# Fitting an antibody to a helical DUF1798 surface

How can a binder cover a helical surface where acidic and basic side chains lie among hydrophobic and aromatic ones? Burying nonpolar surface is favorable, but burying a polar group without a partner is costly. An antibody Fv faces this problem on a DUF1798 family protein from Bacillales.

Target, possibly a single domain: MQLIELSKKLLNECDASISRFFKQRELDATPLFFEEVKPHADYFQSILKDWQHQSLKWIEENNPRYMHKSQIQNVVDAMNQFVVQSFYKETSKKRFIQSVQSVHYTLSFFIRYLEEESGADVQ

Starting Fv: VH: EVKLEESGGGLVQPGRSMKLSCVASGFTLSDYRMNWVRQSPEKGLEWIAQIEISSLKYETYYSDSVKGRFTISRDDSKSSVYLQMKNLRSEDMGIYYCTWITLEDSNWGQGTSVTVSS VL: DVVMTQTPLSLPVSLGDQASISCRSSQSLLDDEGLLYFHWYLQKPGQSPKLLIHRATNRASGVPDRFSGSGSGTDFTLKISRVEAEDLGVYFCSQANYKSITFGGGTKLELK

A model of the two together, with the target as the first chain:
Amino acid sequence: MQLIELSKKLLNECDASISRFFKQRELDATPLFFEEVKPHADYFQSILKDWQHQSLKWIEENNPRYMHKSQIQNVVDAMNQFVVQSFYKETSKKRFIQSVQSVHYTLSFFIRYLEEESGADVQ
Amino acid sequence: EVKLEESGGGLVQPGRSMKLSCVASGFTLSDYRMNWVRQSPEKGLEWIAQIEISSLKYETYYSDSVKGRFTISRDDSKSSVYLQMKNLRSEDMGIYYCTWITLEDSNWGQGTSVTVSS
Amino acid sequence: DVVMTQTPLSLPVSLGDQASISCRSSQSLLDDEGLLYFHWYLQKPGQSPKLLIHRATNRASGVPDRFSGSGSGTDFTLKISRVEAEDLGVYFCSQANYKSITFGGGTKLELK
């Protein structure tokens, strides 16, 4: 799966996490851990690992001015947390939304950067 | 290129049925919550139906104006979204768009025209 | 149901004018801590809507800086500092939540 496609998949999970969080709160729902949370979290963690590997390689090869390895690590750390948190109505709304929006901004910026460089370096 | 292309519109008599299709290309449709939105001179843009992604159990939502008459569905293996419209009325007339809208982006097809007339 | 009320319905301008378009929601939107699926679109004749401003204040890619969005809660404004011919068309606001989308009635920006 190409880096741009992986990045868009992460960005869409931000929107899915937002939807899931509000759905759980409106319905006062409790998720089934082994049937719902763990399968999704495990699948998404595999996507994050692939994205991280490709993103770090791309940064090393292209040395971009406005995109740094620390931002990649921050996305991975935040998404590993908030994807799981999105299932639980008890999650702090403020911290959850701030985390999702921060990642959303970083991914949107990264995708635009990759698309502007697409003829040269997107693999 | 990222593209959504609607088809299946046309002229239909009141009380009849019609099925719209939307085909996605240049991106992975299964990643996107999908919507149908219609546009008419009287009502402007009107959201009609939504279908969620697999991880949100393909849940569907409908506007009150079409609930019970319209059915949204998707086939991610064919990169397609559908709108089955039953018991069509004159107020259903308009241009129907297939679209996705996220926190920071959107994509819209060019629309397919539905004319409901005797 | 959230109702989005846009004003004015028609906005005649001369090129170079400043323009201001208002959108009001019947309820406070999903806007705790700045989360807001509130967007502005421009639709030119014969085209589908295109995203102009996302999350009330952020220009979409390729949108000139003469466009600015503001507001929160129930009251939102789109401003064009200097109207150009390419800006003519119909502007729509929208809001969304996890299960529905609502659009404003549209504002036609047209030459006097």

H: and L: mark the antibody's heavy and light chains, each numbered sequentially; unprefixed residues are the target's. Each design modifies the incumbent, the best so far, and is compared with it. All structures and binding effects here are computed estimates awaiting experimental confirmation.

## H:E104F

H:Glu104, in CDR-H3, hydrogen-bonds to His104 and Ser108. What happens with phenylalanine here?

The replacement is expected to hurt greatly. The ring lies against Ile18 and Gln101 instead, the antibody shifts, and L:Tyr98 leaves Phe22. A rigid ring probably cannot fit where glutamate sits.

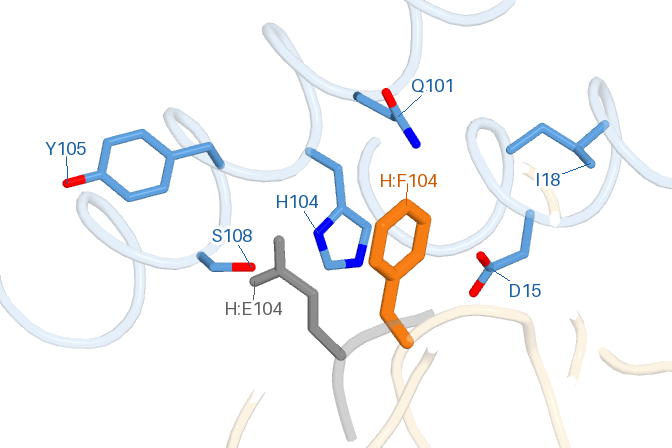
H:E104F near Ile18, Gln101, His104 and Ser108, with the old side chain gray, the new one orange and target residues blue, as in all close-ups. In every panel, a dashed line is a polar contact in that particular model; the text goes by what most predictions agree on, which may be fewer bonds.

## H:M34I + H:I53V + H:E104M

H:Met34 has no steady target contact, H:Ile53 grazes Ala16, and H:Glu104 bonds to His104 and Ser108. How does this combination fare?

It is expected to help greatly and becomes the incumbent. H:Met104 rests against His104 and Tyr105, while neither H:Ile34 nor H:Val53 holds a contact. Flexible, nonpolar methionine plausibly suits those rings, though its contribution is not isolated.

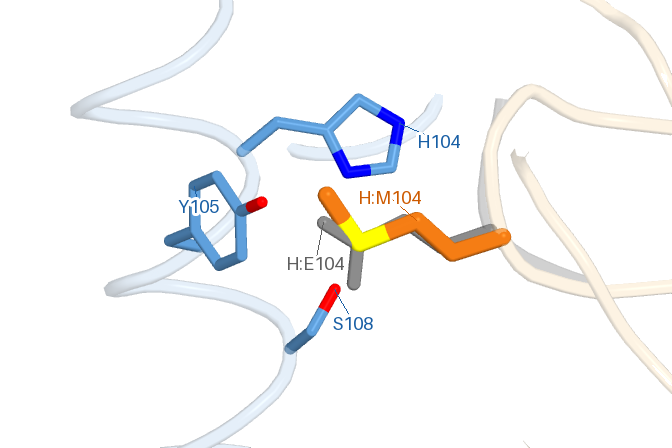
H:E104M beside His104, Tyr105 and Ser108.

## H:S55Q + H:L56T + L:Y98E

H:Ser55 bonds to Arg20 and touches His40; H:Leu56 covers Ala16 and Arg20. L:Tyr98 spans Ser19, Phe22 and Lys23 and bonds to Glu26. What do these polar replacements do?

They are expected to hurt badly, and no reliable binding geometry emerges. Lost nonpolar surface and an acid near Glu26 are possible causes.

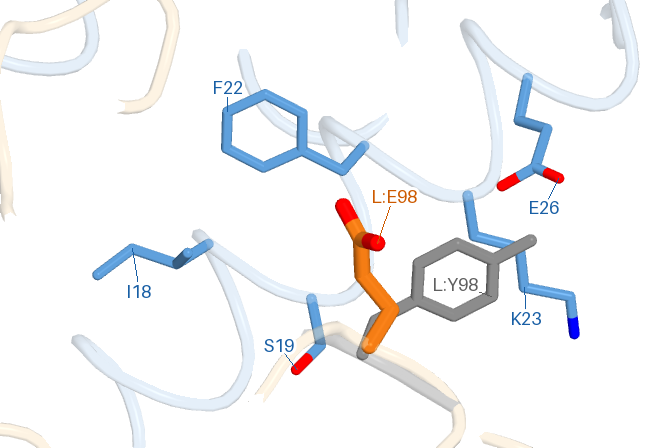
L:Y98E overlaid on the incumbent's pose, near Phe22, Lys23 and Glu26.

## H:Y32F

H:Tyr32, in CDR-H1, leans on Asn12. Does its hydroxyl matter?

Removing it is expected to hurt substantially. Phenylalanine still touches Asn12, so the contacts leave this loss unexplained.

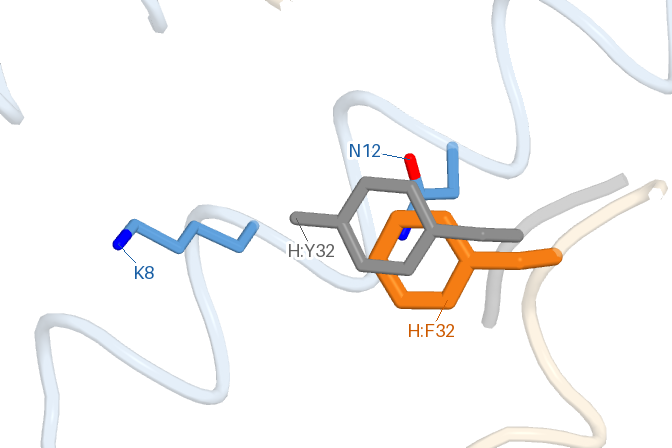
H:Y32F beside Lys8 and Asn12.

## H:L56I

H:Leu56, in CDR-H2, covers Ala16 and Arg20. How does its isomer compare?

Isoleucine is expected to hurt greatly. It meets Ser19, Arg20 and Lys23 but leaves Ala16. Although hydrogen bonds form elsewhere, H:Glu59 loses its salt bridge to Lys23, and positive H:Arg33 approaches that lysine. Branching nearer the backbone may disturb the loop's fit.

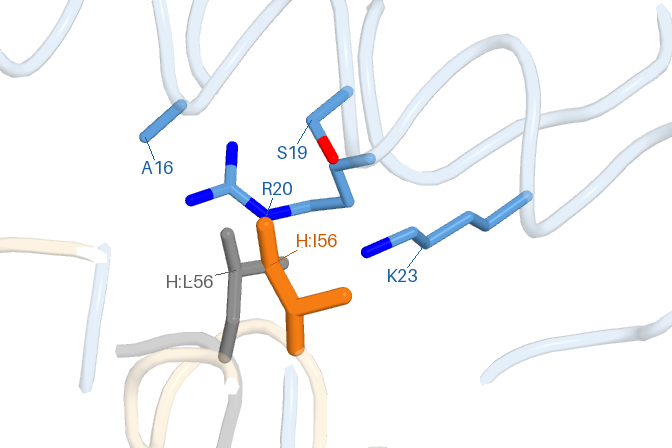
H:L56I among Ala16, Ser19, Arg20 and Lys23.

## H:L103D

H:Leu103 touches His104, and its backbone bonds to Asp15. What follows from making it acidic?

This design is expected to hurt severely. Aspartate keeps the backbone bond and bonds to His104, but puts negative charge beside Asp15. Repulsion probably contributes to the shifted pose, in which H:Leu56 leaves Ala16.

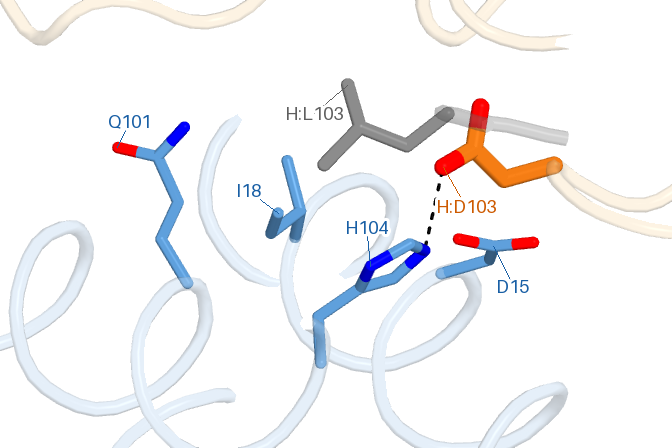
H:L103D with Asp15, Ile18, Gln101 and His104.

## H:L56A

What if H:Leu56, lying over Ala16 and Arg20, shrinks to alanine?

The change is expected to hurt a great deal. Alanine makes no lasting contact, presumably because it is too short. Together with the isoleucine result, this suggests that both reach and shape matter.

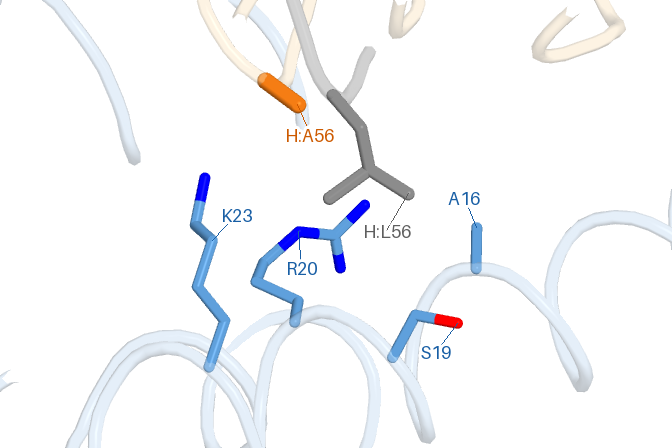
H:L56A near Ala16 and Arg20.

## L:L35D

L:Leu35, in CDR-L1, sits against Ile18, Phe22 and Ile97. What does aspartate do here?

It is expected to hurt greatly, leaving the antibody's placement uncertain. This hydrophobic patch likely offers a carboxylate little in return for shedding its water.

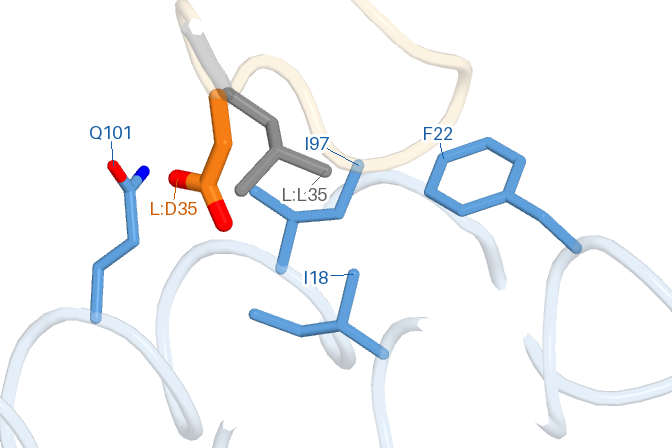
L:L35D overlaid on the incumbent's pose, facing Ile18, Phe22 and Ile97.

## H:E52Q

H:Glu52 only brushes Ser19. How does the corresponding amide perform?

Glutamine is expected to help, and this design becomes the incumbent. H:Gln52 hydrogen-bonds to Ser19. An amide can both donate and accept hydrogen bonds, and probably costs less to bury than a charge.

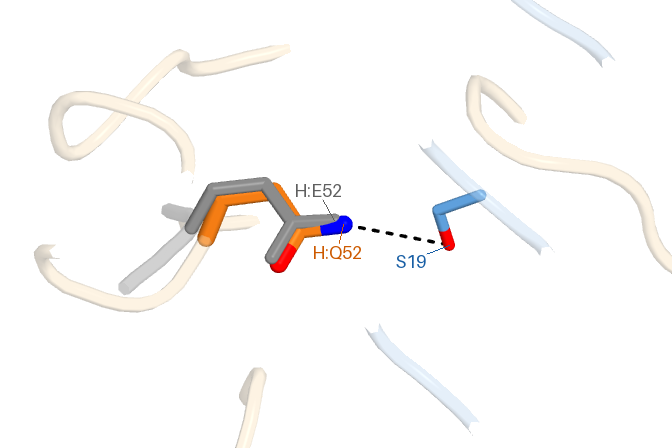
H:E52Q beside Ser19.

## L:Y37L

L:Tyr37 bonds to Asp15 and touches Ile18. What is the effect of leucine?

It is expected to hurt. Leucine holds neither contact, and H:Leu103 loses touch with Gln101. Tyrosine apparently suits this boundary by offering a ring to the hydrocarbon and a hydroxyl to the acid.

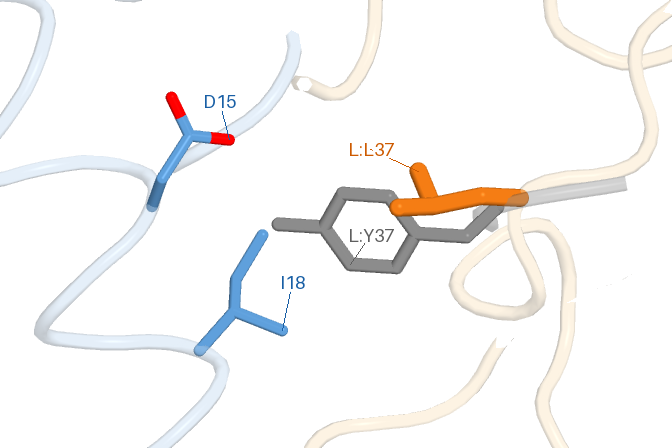
L:Y37L near Asp15 and Ile18.

## H:L103N + L:D32L + L:Y98E

H:Leu103 now touches Ile18, Gln101 and His104, with its backbone bonded to Asp15. L:Asp32 skims Phe22, and L:Tyr98 stretches from Ser19 to Glu26. What comes of redistributing their polarity?

The design is expected to hurt greatly and yields no dependable pose. Losing the leucine's and tyrosine's packing could explain this, but no replacement can be singled out.

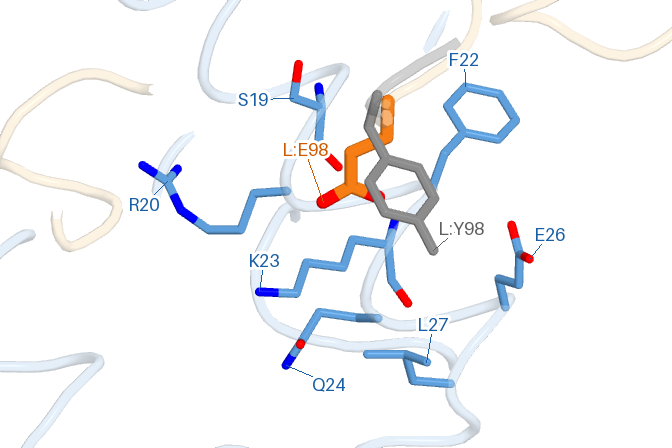
L:Y98E overlaid on the incumbent's pose, near Ser19, Phe22, Lys23 and Glu26.

## H:L103Y

How does tyrosine compare with H:Leu103, which meets Ile18, Gln101 and His104 and bonds through its backbone to Asp15?

It is expected to hurt. Tyrosine keeps the backbone bond and adds a hydrogen bond to Gln101, but loses Ile18. Meanwhile, H:Met104 leaves Tyr105 and L:Arg55 stops bonding to Gln101. The larger ring seems to gain its bond at its neighbors' expense.

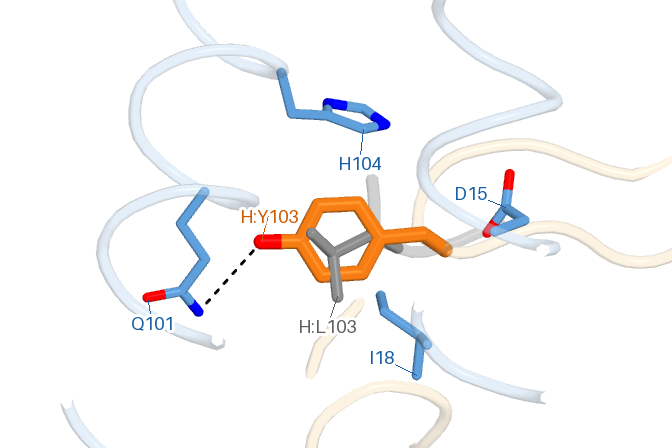
H:L103Y among Asp15, Ile18, Gln101 and His104.

## H:Q52A + H:M104I + H:D105Y

H:Gln52 bonds to Ser19, H:Met104 lies against His104 and Tyr105, and H:Asp105 has no stable contact. Where do these less polar or reshaped side chains lead?

Together they are expected to hurt badly, with no trustworthy pose. Alanine cannot supply glutamine's hydrogen bond, and the other replacements may distort CDR-H3; their effects cannot be separated.

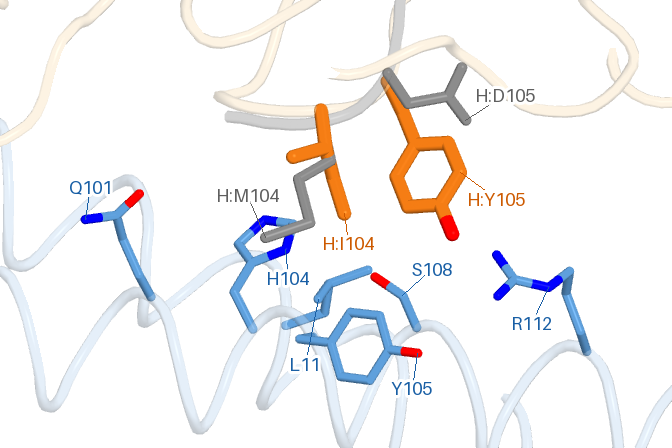
H:M104I + H:D105Y overlaid on the incumbent's pose, near His104, Tyr105 and Ser108.

## H:L56I + H:M104I + L:F38Y

H:Leu56 covers Ala16 and Arg20, H:Met104 meets His104 and Tyr105, and L:Phe38 makes no steady contact. What do these conservative replacements do?

The set is expected to hurt. H:Ile56 retains only Ala16, H:Ile104 only His104, and L:Tyr38 gains nothing. H:Arg33 also loses its bond to Ser19. A new salt bridge from L:Asp32 to Lys93 apparently cannot offset the losses.

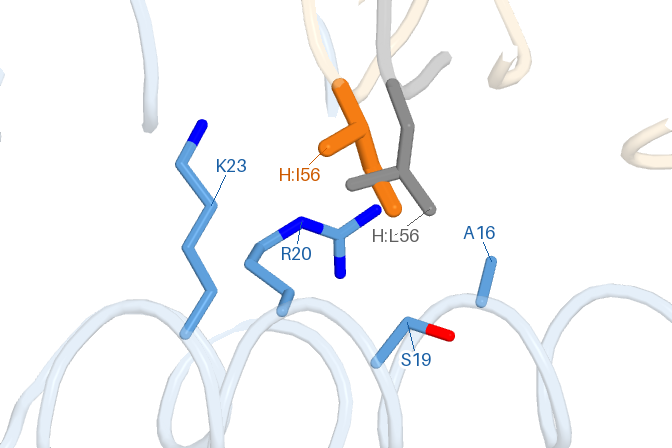
H:L56I near Ala16, Ser19, Arg20 and Lys23.

## L:L36F

In the current incumbent, L:Leu36 covers Ile18, Phe22, Ile97 and Gln101. How does an aromatic ring fare there?

Phenylalanine is expected to hurt. It loses Phe22, and both H:Leu103 and L:Arg55 part from Gln101, although CDR-H2 gains contacts with Glu36 and His40. The flat ring may fit this patch less closely than leucine.

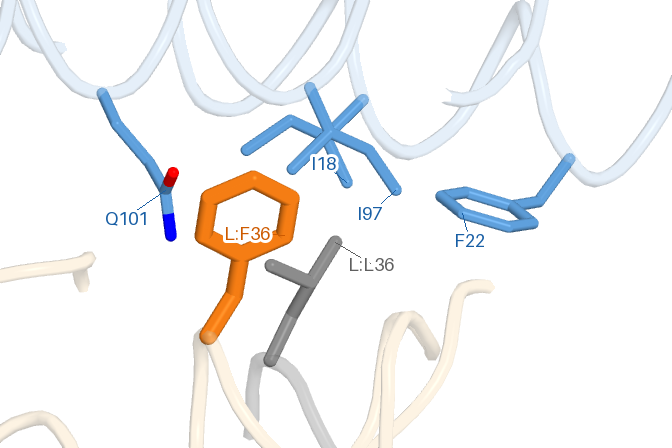
L:L36F against Ile18, Phe22, Ile97 and Gln101.

## H:Y32L + H:T102I + L:Y37R

H:Tyr32 touches Asn12, H:Thr102 touches Asp15, and L:Tyr37 bonds to Asp15 while contacting Ile18. What happens when all are replaced?

The combination is expected to hurt greatly, and its pose is unresolved. Arginine could in principle pair with Asp15, but losing aromatic rings and nearby hydroxyls may outweigh that. Individual contributions remain unknown.

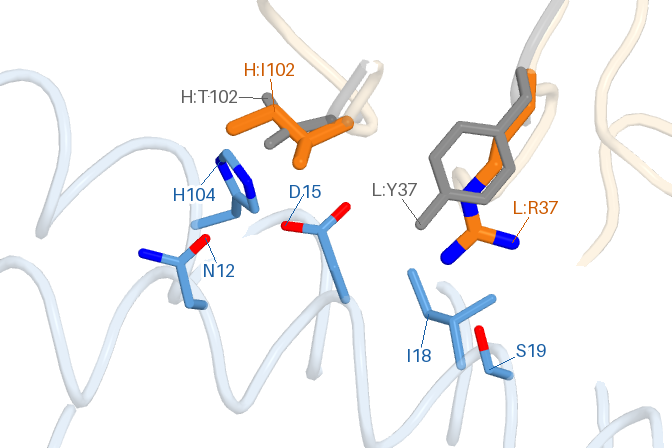
H:T102I + L:Y37R overlaid on the incumbent's pose, around Asn12, Asp15 and Ile18.

## What this target wants

The best design carries H:M34I + H:E52Q + H:I53V + H:E104M. It has a confidently modelled interface and is predicted to bind far better than the start.

Final Fv: VH: EVKLEESGGGLVQPGRSMKLSCVASGFTLSDYRINWVRQSPEKGLEWIAQIQVSSLKYETYYSDSVKGRFTISRDDSKSSVYLQMKNLRSEDMGIYYCTWITLMDSNWGQGTSVTVSS VL: DVVMTQTPLSLPVSLGDQASISCRSSQSLLDDEGLLYFHWYLQKPGQSPKLLIHRATNRASGVPDRFSGSGSGTDFTLKISRVEAEDLGVYFCSQANYKSITFGGGTKLELK

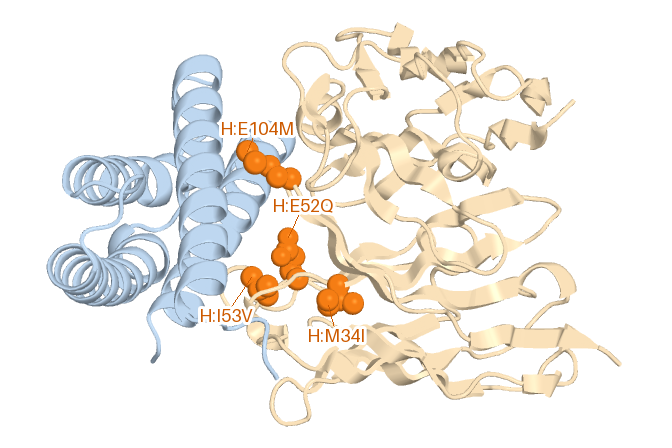
The final complex, with the target pale blue, the binder pale orange and side chains that differ from the start as orange spheres.

The predictions favor leucines over the hydrophobic surface: L:Leu35 or L:Leu36, depending on the model, at Ile18, Phe22 and Ile97; H:Leu103 between Ile18 and His104; and H:Leu56 over Ala16 and Arg20. Flexible H:Met104 appears to suit His104 and Tyr105, although it arrives with other replacements.

At polar positions they favor neutral H:Gln52 for Ser19, L:Tyr37 for Asp15 and H:Tyr32 beside Asn12. L:Tyr98 links Phe22 to Glu26, though it is never varied alone. Salt bridges, also untested individually, pair H:Asp31 with Lys9, H:Lys57 with Glu36, H:Glu59 with Lys23 and L:Lys99 with Glu26.

The predictions disfavor acids beside Asp15 or the hydrophobic patch, aromatic rings at H:103, H:104 and L:36, and shortening or rebranching H:Leu56.